# Reading a nanobody interface on the CheA HPt domain

A lone phenylalanine sits among the aliphatic side chains and acidic residues of a mostly helical site on the HPt domain of chemotaxis protein CheA from Treponema pallidum. That domain is the target here, and the binder is a nanobody.

Target sequence: MPMSDYLDAGNEELLKDFFSEAEQQVEQLESNILVIEQDPTNRDAVDEIFRAAHTLKGGAATVEMHELSGFTHAVEDLLDGIRSEKVTVDGAVVDLLLTSLDVIKAMLESR

Starting nanobody: QVQLQESGGGLVQPGGSLRLSCAASGFTFSDYLMSWVRQAPGEGREWVSYILWNGAITYYADSVKGRFTIARDNVKNTLYLLMDSLKSDDTAVYYCARLNIGRGVYNPNEPLIVWGQGTQVTVSS

Predicted complex (target, then binder):
């Protein structure tokens, strides 16, 4: 059973704050994914993508958007692989990150 | 072994319709994000559509919105692409793709993207 959105008046303010923060994190994801596309060795960009995904995961959990939280957790695991040099940044990684960004956008828009 | 087998391609006139299918095996289909990707001769790959593991959320490239419908059957482990109002620009090899990111799942010992063999769609000029 899918979890219903939590919509009382106090939680409307939390959701508004979450969506405002989420828009900022989506912009960070997009800009930094484009950076690593051009410079796969840019560790600062990978760290920024990780932080954005981490913030999205925590925020999504707080507002009980559990599918978004689970998905961003999986994105974090991929990024940990990149940061620990177990995953090499290449075209497939960039494709997967860009697709993940589109999925995140779609999940946010569905609310 | 993850296996993806596309079918349903062919030759069709402009304005026509096709349904592509992708039979999946070797993994828990209902845990994964799935996608259709196309590649015209001499072109890069275009991510046409994708669908969440439970089917609740879909995405379409602007080039196909309103004409293509992605669907999945998690009982039959099959991904579909229903293509309507086909245009010559839709001529391409269409690939089913399993992304190694899904419902809280990332498997570091698997390829990031698994591709099928592809099915040719040709829209006559």
């Amino acid at each position: 059973m899918p979890m219903s959105d939590y919509l009382d008046a106090g939680n409307e303010e939390l959701l508004k704050d979450f969506f405002s923060e989420a828009e900022q994190q989506v912009e960070q994801l997009e800009s930094n994914i484009l950076v690593i596309e051009q410079d796969p060795t840019n560790r600062d960009a990978v760290d920024e993508i990780f932080r954005a995904a981490h913030t999205l995961k925590g925020g999504a959990a707080t507002v009980e958007m559990h599918e978004l939280s689970g998905f961003t957790h999986a994105v974090e695991d991929l990024l940990d692989g990149i940061r620990s040099e177990k995953v090499t940044v290449d075209g497939a990684v960039v494709d997967l990150l860009l697709t993940s960004l589109d999925v995140i956008k779609a999940m946010l828009e569905s609310r | 072994q993850v296996q993806l087998q596309e079918s349903g391609g062919g030759l069709v006139q402009p304005g026509g319709s096709l349904r592509l299918s992708c039979a999946a095996s070797g993994f828990t289909f209902s845990d994964y994000l799935m996608s259709w990707v196309r590649q015209a001769p001499g072109e890069g790959r275009e991510w046409v559509s994708y669908i969440l593991w439970n089917g609740a959320i879909t995405y379409y490239a602007d080039s196909v919105k309103g004409r293509f419908t992605i669907a999945r059957d998690n009982v039959k482990n099959t991904l579909y692409l229903l293509m309507d109002s086909l245009k010559s620009d839709d001529t391409a090899v269409y690939y089913c793709a399993r992304l190694n990111i899904g419902r809280g799942v990332y498997n570091p010992n698997e390829p990031l993207i698994v591709w099928g063999q592809g099915t040719q769609v040709t829209v006559s000029s």

All structures and binding outcomes here are computed predictions, and none comes from an assay. Each step modifies the baseline, meaning the best design so far, and is compared with it. Numbering runs sequentially along each chain rather than following an antibody scheme.

## CDR2 and the base of CDR3

Step 1, p.Tyr50His/p.Leu99Gly/p.Ile113Trp, ranks far higher and becomes the baseline. In CDR2, His50 keeps the tyrosine's contacts with target Thr99 and Asp102 and adds a hydrogen bond to the latter. In CDR3, Gly99 gives up the leucine's packing against target Leu96 and Thr99. Trp113 covers both, rests on target Ala92 and Asp95, which the isoleucine only grazes, and hydrogen bonds to the Ala92 backbone. Glycine may make room for its neighbours, but this step cannot apportion credit.

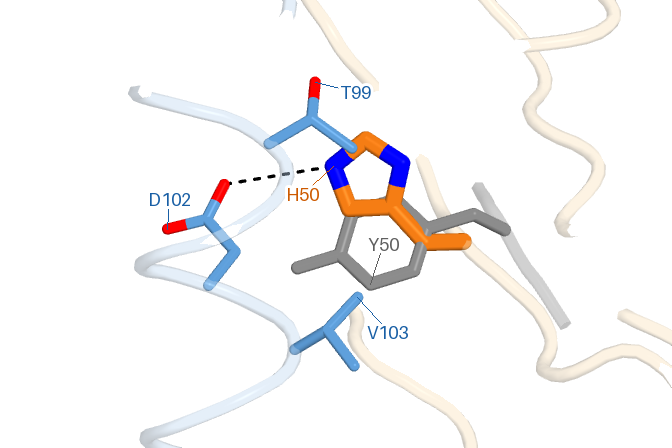
The p.Tyr50His substitution beside target Thr99, Asp102 and Val103, with the old side chain gray, the new one orange and target residues blue. These views use one predicted model apiece and draw its polar contacts as dashes; a bond that most other predictions lack is treated as absent in the text.

Step 2, p.Ile57Val in CDR2, leaves predicted binding about the same and is not kept. Either side chain lies against target Ala106 and Met107, so isoleucine's extra carbon seems dispensable.

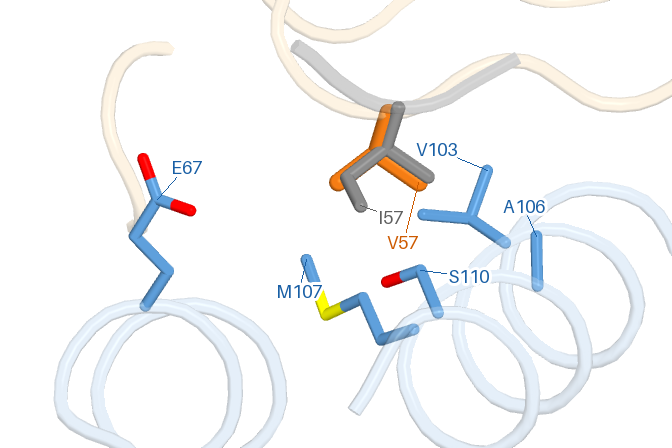
The p.Ile57Val substitution with target Glu67, Val103, Ala106, Met107 and Ser110.

## CDR3 and the hydrophobic patch

Step 3, p.Ile101His, is predicted to diminish binding greatly, so Ile101 stays. The isoleucine nestles against target Phe71, Val75 and Leu96, whereas the histidine variant cannot be placed reliably. A polar ring probably suits this greasy surface poorly.

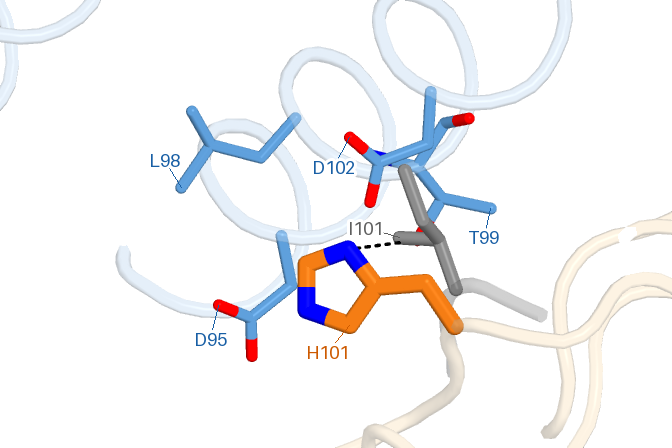
The p.Ile101His substitution near target Asp95, Leu98, Thr99 and Asp102, with the old binder laid onto the new pose.

In step 4, p.Leu112Val is expected to enhance affinity and joins the baseline. Valine retains the leucine's contacts with target Ala92, Val93 and Leu96, while binder Ile101 now reaches target Leu78. The shorter, branched side chain may let the loop settle more snugly.

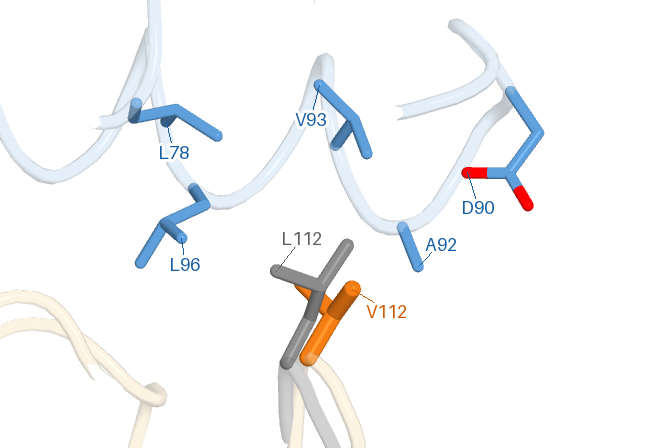
The p.Leu112Val substitution among target Leu78, Asp90, Ala92, Val93 and Leu96.

Step 5, p.Tyr59His/p.Val105Tyr/p.Tyr106Ile, ranks far lower and is dropped. In the baseline, CDR2's Tyr59 leans on target Asp102, while in CDR3 Val105 brushes target Ala74 and Tyr106 covers target Ala74, Asp77 and Leu78. The variant has no dependable binding geometry, and any of the three substitutions could be responsible.

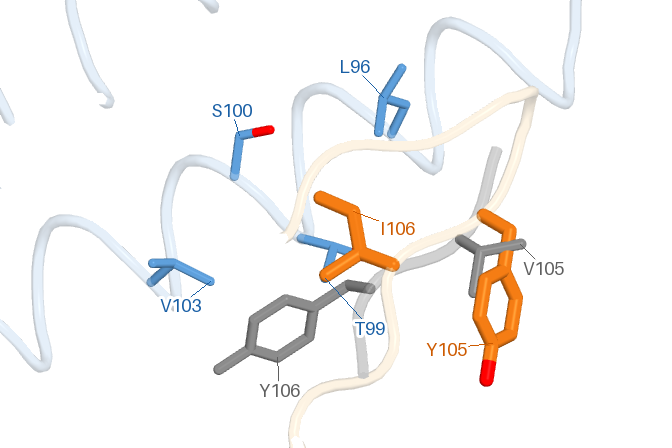
The p.Val105Tyr/p.Tyr106Ile substitutions near target Leu96, Thr99, Ser100 and Val103, with the old binder superposed on the new pose.

With p.Tyr106Phe in step 6, the ranking hardly moves, and Tyr106 remains. Phenylalanine holds on to target Asp77 and Leu78 and trades Ala74 for Val87, while binder Ile101 loses target Val75 and Leu78. The tyrosine hydroxyl appears to contribute little.

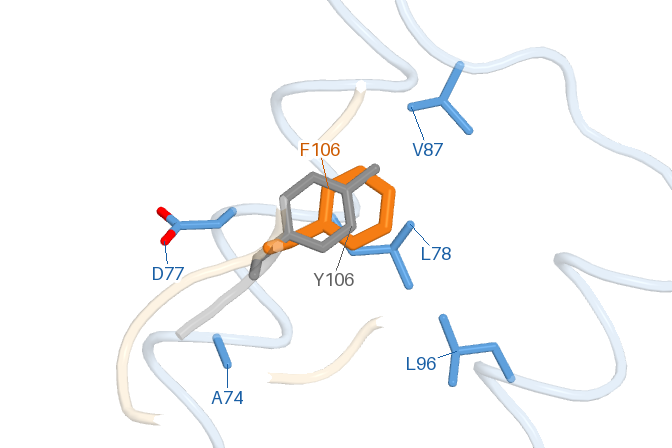
The p.Tyr106Phe substitution with target Ala74, Asp77, Leu78, Val87 and Leu96.

Step 7 introduces p.Asn107Tyr, and predicted binding is stronger, so it is carried forward. Neither side chain at this CDR3 position touches the target consistently, and binder Ile101 loses a contact with target Ala74. The contacts do not explain the gain.

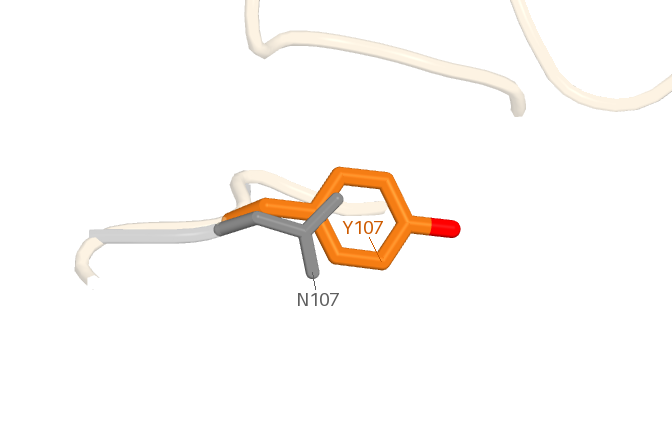
The p.Asn107Tyr substitution, with no target residue close enough to draw.

## The two ends of the site

Step 8, the reversion p.Trp113Ile, ranks about level with the baseline, which keeps Trp113. Isoleucine still meets target Ala92 and Asp95 but lacks the backbone hydrogen bond and the reach to Leu96 and Thr99. Binder Tyr59 may compensate, gaining a hydrogen bond to target Asp102 and contact with target Ala106. Tryptophan alone therefore seems unlikely to explain step 1.

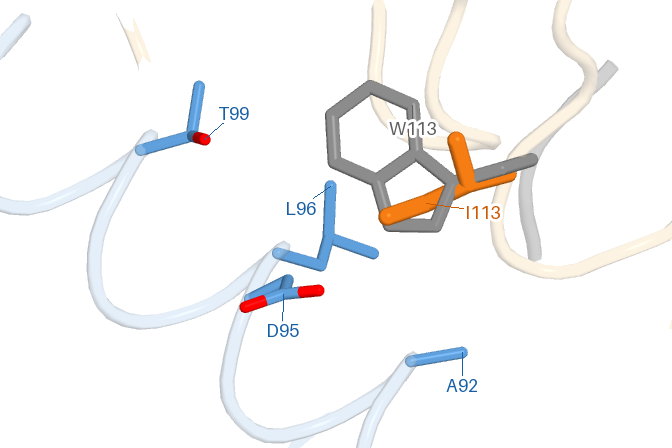
The p.Trp113Ile substitution beside target Ala92, Asp95, Leu96 and Thr99.

Step 9, p.Trp113Phe, leaves expected affinity essentially unchanged and is not adopted. The smaller ring covers target Ala92, Asp95 and Leu96 but forgoes Thr99 and the hydrogen bond, again suggesting that this bond is optional.

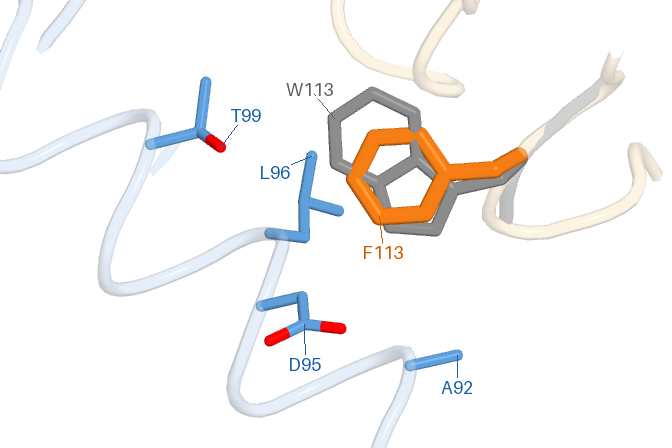
The p.Trp113Phe substitution beside target Ala92, Asp95, Leu96 and Thr99.

Step 10, p.Trp53Arg in CDR2, probably ranks lower, and Trp53 stays. Arginine exchanges the tryptophan's contact with target Phe71 for a salt bridge to target Glu67. Nearby packing shifts too: binder Leu52 moves from target Met107 to Phe71, and binder Leu33 and His50 lose target Val103. If the decline is real, the charge pair may not repay the disturbed hydrophobic packing.

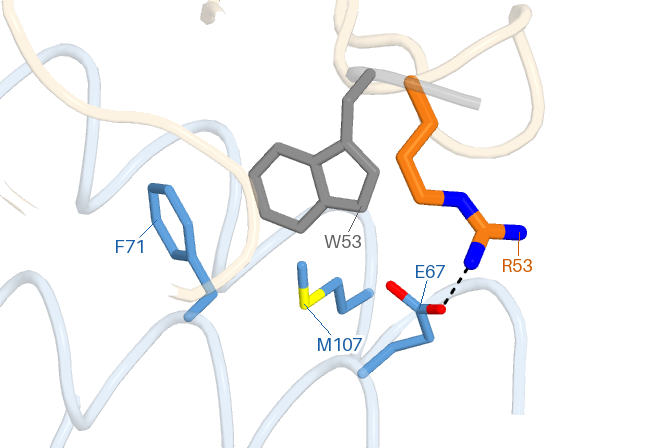
The p.Trp53Arg substitution with target Glu67, Phe71 and Met107.

In step 11, p.Trp113Tyr is expected to reduce affinity and is set aside. Tyrosine still lies on target Ala92, Asp95 and Leu96, and replaces the Ala92 hydrogen bond with bonds to Thr99 and the backbone of Asp95 and Leu96. Since phenylalanine and isoleucine are tolerated, the hydroxyl is the likely liability, perhaps costing more to strip of water than its bonds return.

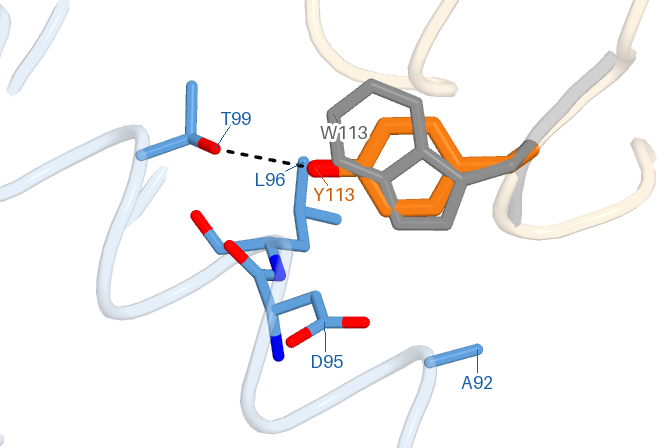
The p.Trp113Tyr substitution beside target Ala92, Asp95, Leu96 and Thr99.

## The centre of the interface and its surrounding loops

Step 12, the reversion p.His50Tyr, ranks lower, so His50 remains. In this baseline, histidine touches target Thr99, Asp102 and Val103. Tyrosine misses Val103, while binder Tyr59 loses target Asp102 and binder Trp113 loses target Asp95. Both residues at position 50 hydrogen bond to Asp102, so histidine's advantage may lie in a smaller ring that disturbs its neighbours less.

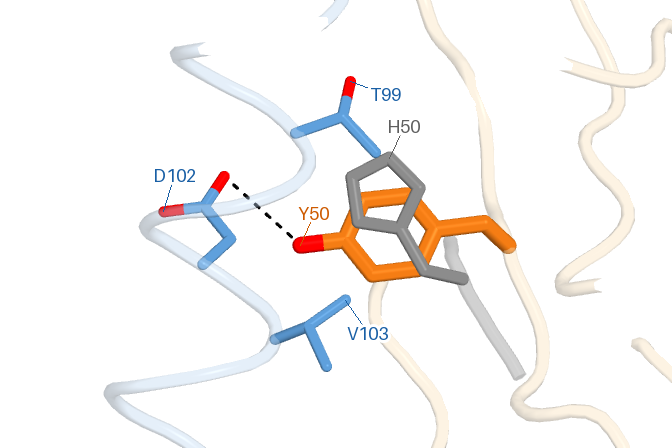
The p.His50Tyr substitution with target Thr99, Asp102 and Val103.

For step 13, p.Asn54Lys/p.Asn100Phe/p.Ile101Tyr, predicted binding is far weaker, and the baseline stands. Beforehand, CDR2's Asn54 hydrogen bonds to target Glu67, while in CDR3 Asn100 skims target Leu96 and Ile101 sits against target Phe71, Val75 and Leu96. Afterwards, no trustworthy complex emerges. Losing Ile101 is a plausible cause given step 3, but it is not isolated here.

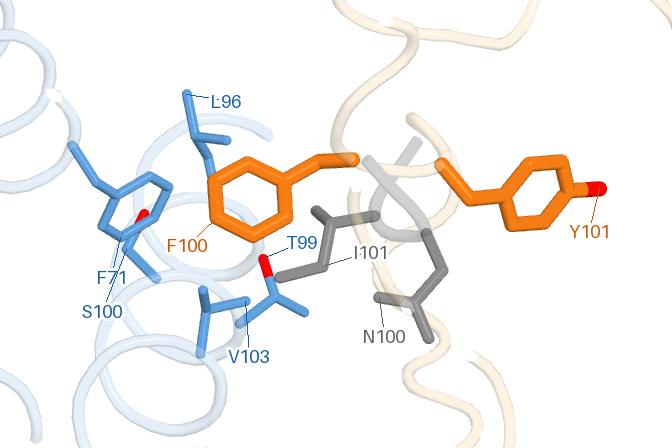
The p.Asn100Phe/p.Ile101Tyr substitutions near target Phe71, Leu96, Thr99, Ser100 and Val103, with the old binder overlaid on the new pose.

Step 14, p.His50Leu, is predicted to diminish binding slightly and is not kept. Leucine retains only target Thr99, losing Val103 and the bond to Asp102, though binder Trp47 and Trp53 pick up contacts. Its milder penalty compared with tyrosine suggests that compact size matters here alongside hydrogen bonding.

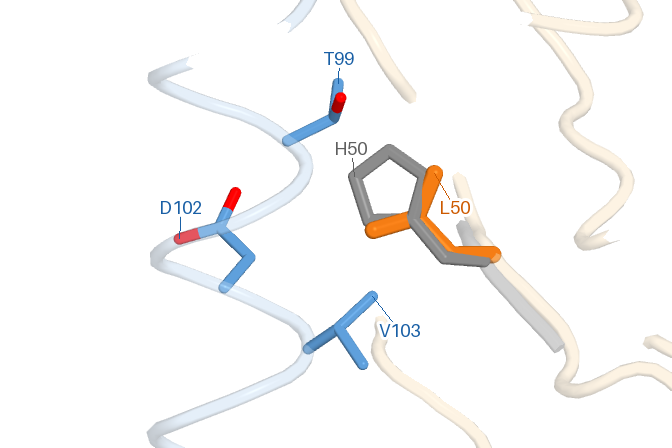
The p.His50Leu substitution with target Thr99, Asp102 and Val103.

Step 15, p.Asn100Glu/p.Tyr106Leu/p.Trp113Phe, all in CDR3, ranks far lower and is discarded. In the baseline, Asn100 grazes target Leu96, Tyr106 covers the patch around target Leu78, and Trp113 covers the one around target Ala92. The variant's placement is too uncertain to assign contacts. Phe113 alone is neutral, so suspicion falls on the added negative charge near an acidic site, the lost ring at binder position 106, or the combination.

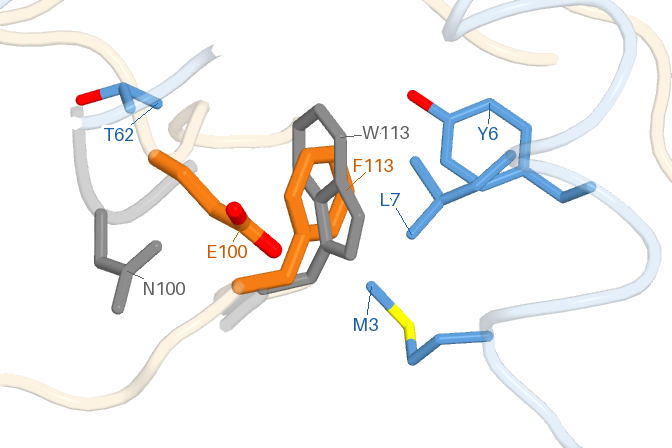
The p.Asn100Glu/p.Trp113Phe substitutions near target Met3, Tyr6, Leu7 and Thr62, with the old binder laid onto the new pose.

Step 16 applies p.Ile57Val to the current baseline, with no appreciable change in rank, and Ile57 stays. Valine again preserves the contacts with target Ala106 and Met107, suggesting that either small branched hydrophobe serves.

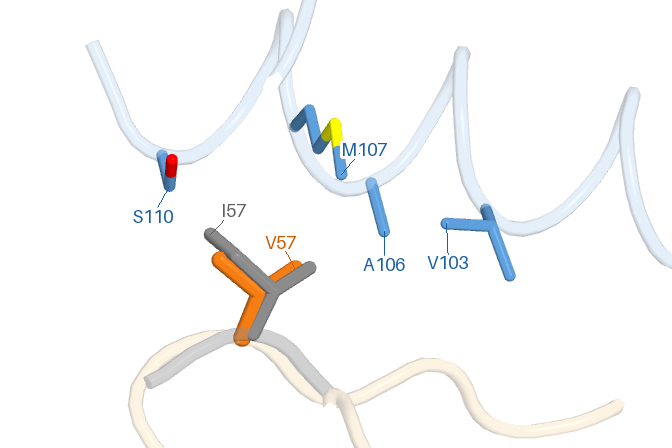
The p.Ile57Val substitution with target Val103, Ala106, Met107 and Ser110.

Step 17, p.Gly99Phe at the base of CDR3, is expected to reduce affinity sharply and is rejected. Glycine scarcely reaches target Leu96, whereas phenylalanine presses on both Leu96 and Thr99. However, binder His50 loses its packing and hydrogen bond with target Asp102, and binder Trp113 loses target Thr99. The ring seems to gain its contacts by crowding out its neighbours.

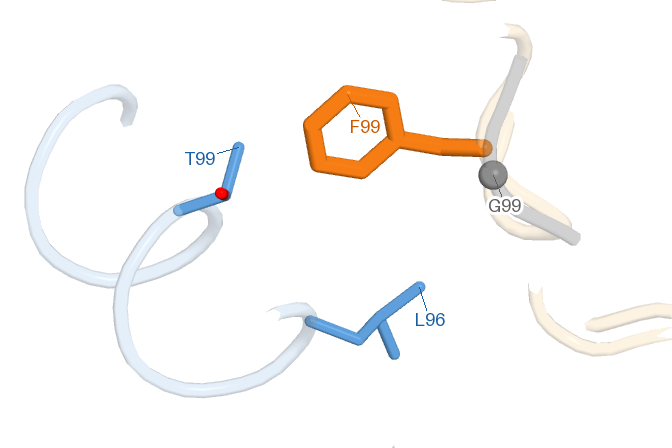
The p.Gly99Phe substitution beside target Leu96 and Thr99.

## The whole interface

The best design overall carries p.Tyr50His/p.Leu99Gly/p.Asn107Tyr/p.Leu112Val/p.Ile113Trp. It ranks far higher than the start, and its interface is modelled with confidence.

Final nanobody: QVQLQESGGGLVQPGGSLRLSCAASGFTFSDYLMSWVRQAPGEGREWVSHILWNGAITYYADSVKGRFTIARDNVKNTLYLLMDSLKSDDTAVYYCARGNIGRGVYYPNEPVWVWGQGTQVTVSS

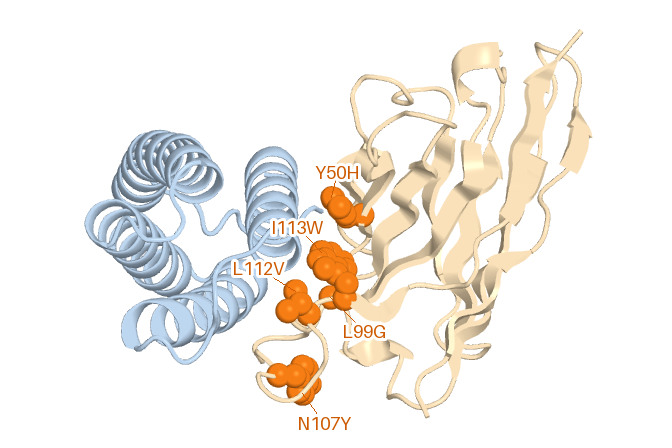
The whole final complex, with the target pale blue, the binder pale orange and side chains that differ from the start as orange spheres.

The predictions favor hydrophobic cover of target Phe71, Val75, Leu78 and Leu96, with polar partners for the surrounding acids. In the final model, binder His50 hydrogen bonds to target Asp102, binder Asn54 does so to target Glu67, and binder framework residue Arg45 forms a salt bridge with target Asp95.

On the binder, they favor isoleucine at 101, histidine at 50, valine over leucine at 112, glycine over a bulky ring at 99, and probably tryptophan over arginine at 53. Tyrosine is preferred to asparagine at 107 for reasons the contacts leave open. Position 106 accepts tyrosine or phenylalanine, 57 accepts isoleucine or valine, and 113 accepts tryptophan, phenylalanine or isoleucine.

The predictions argue against a polar ring at 101, bulk at 99, and tyrosine at 50 or 113, even where the new side chain offers extra packing or hydrogen bonds.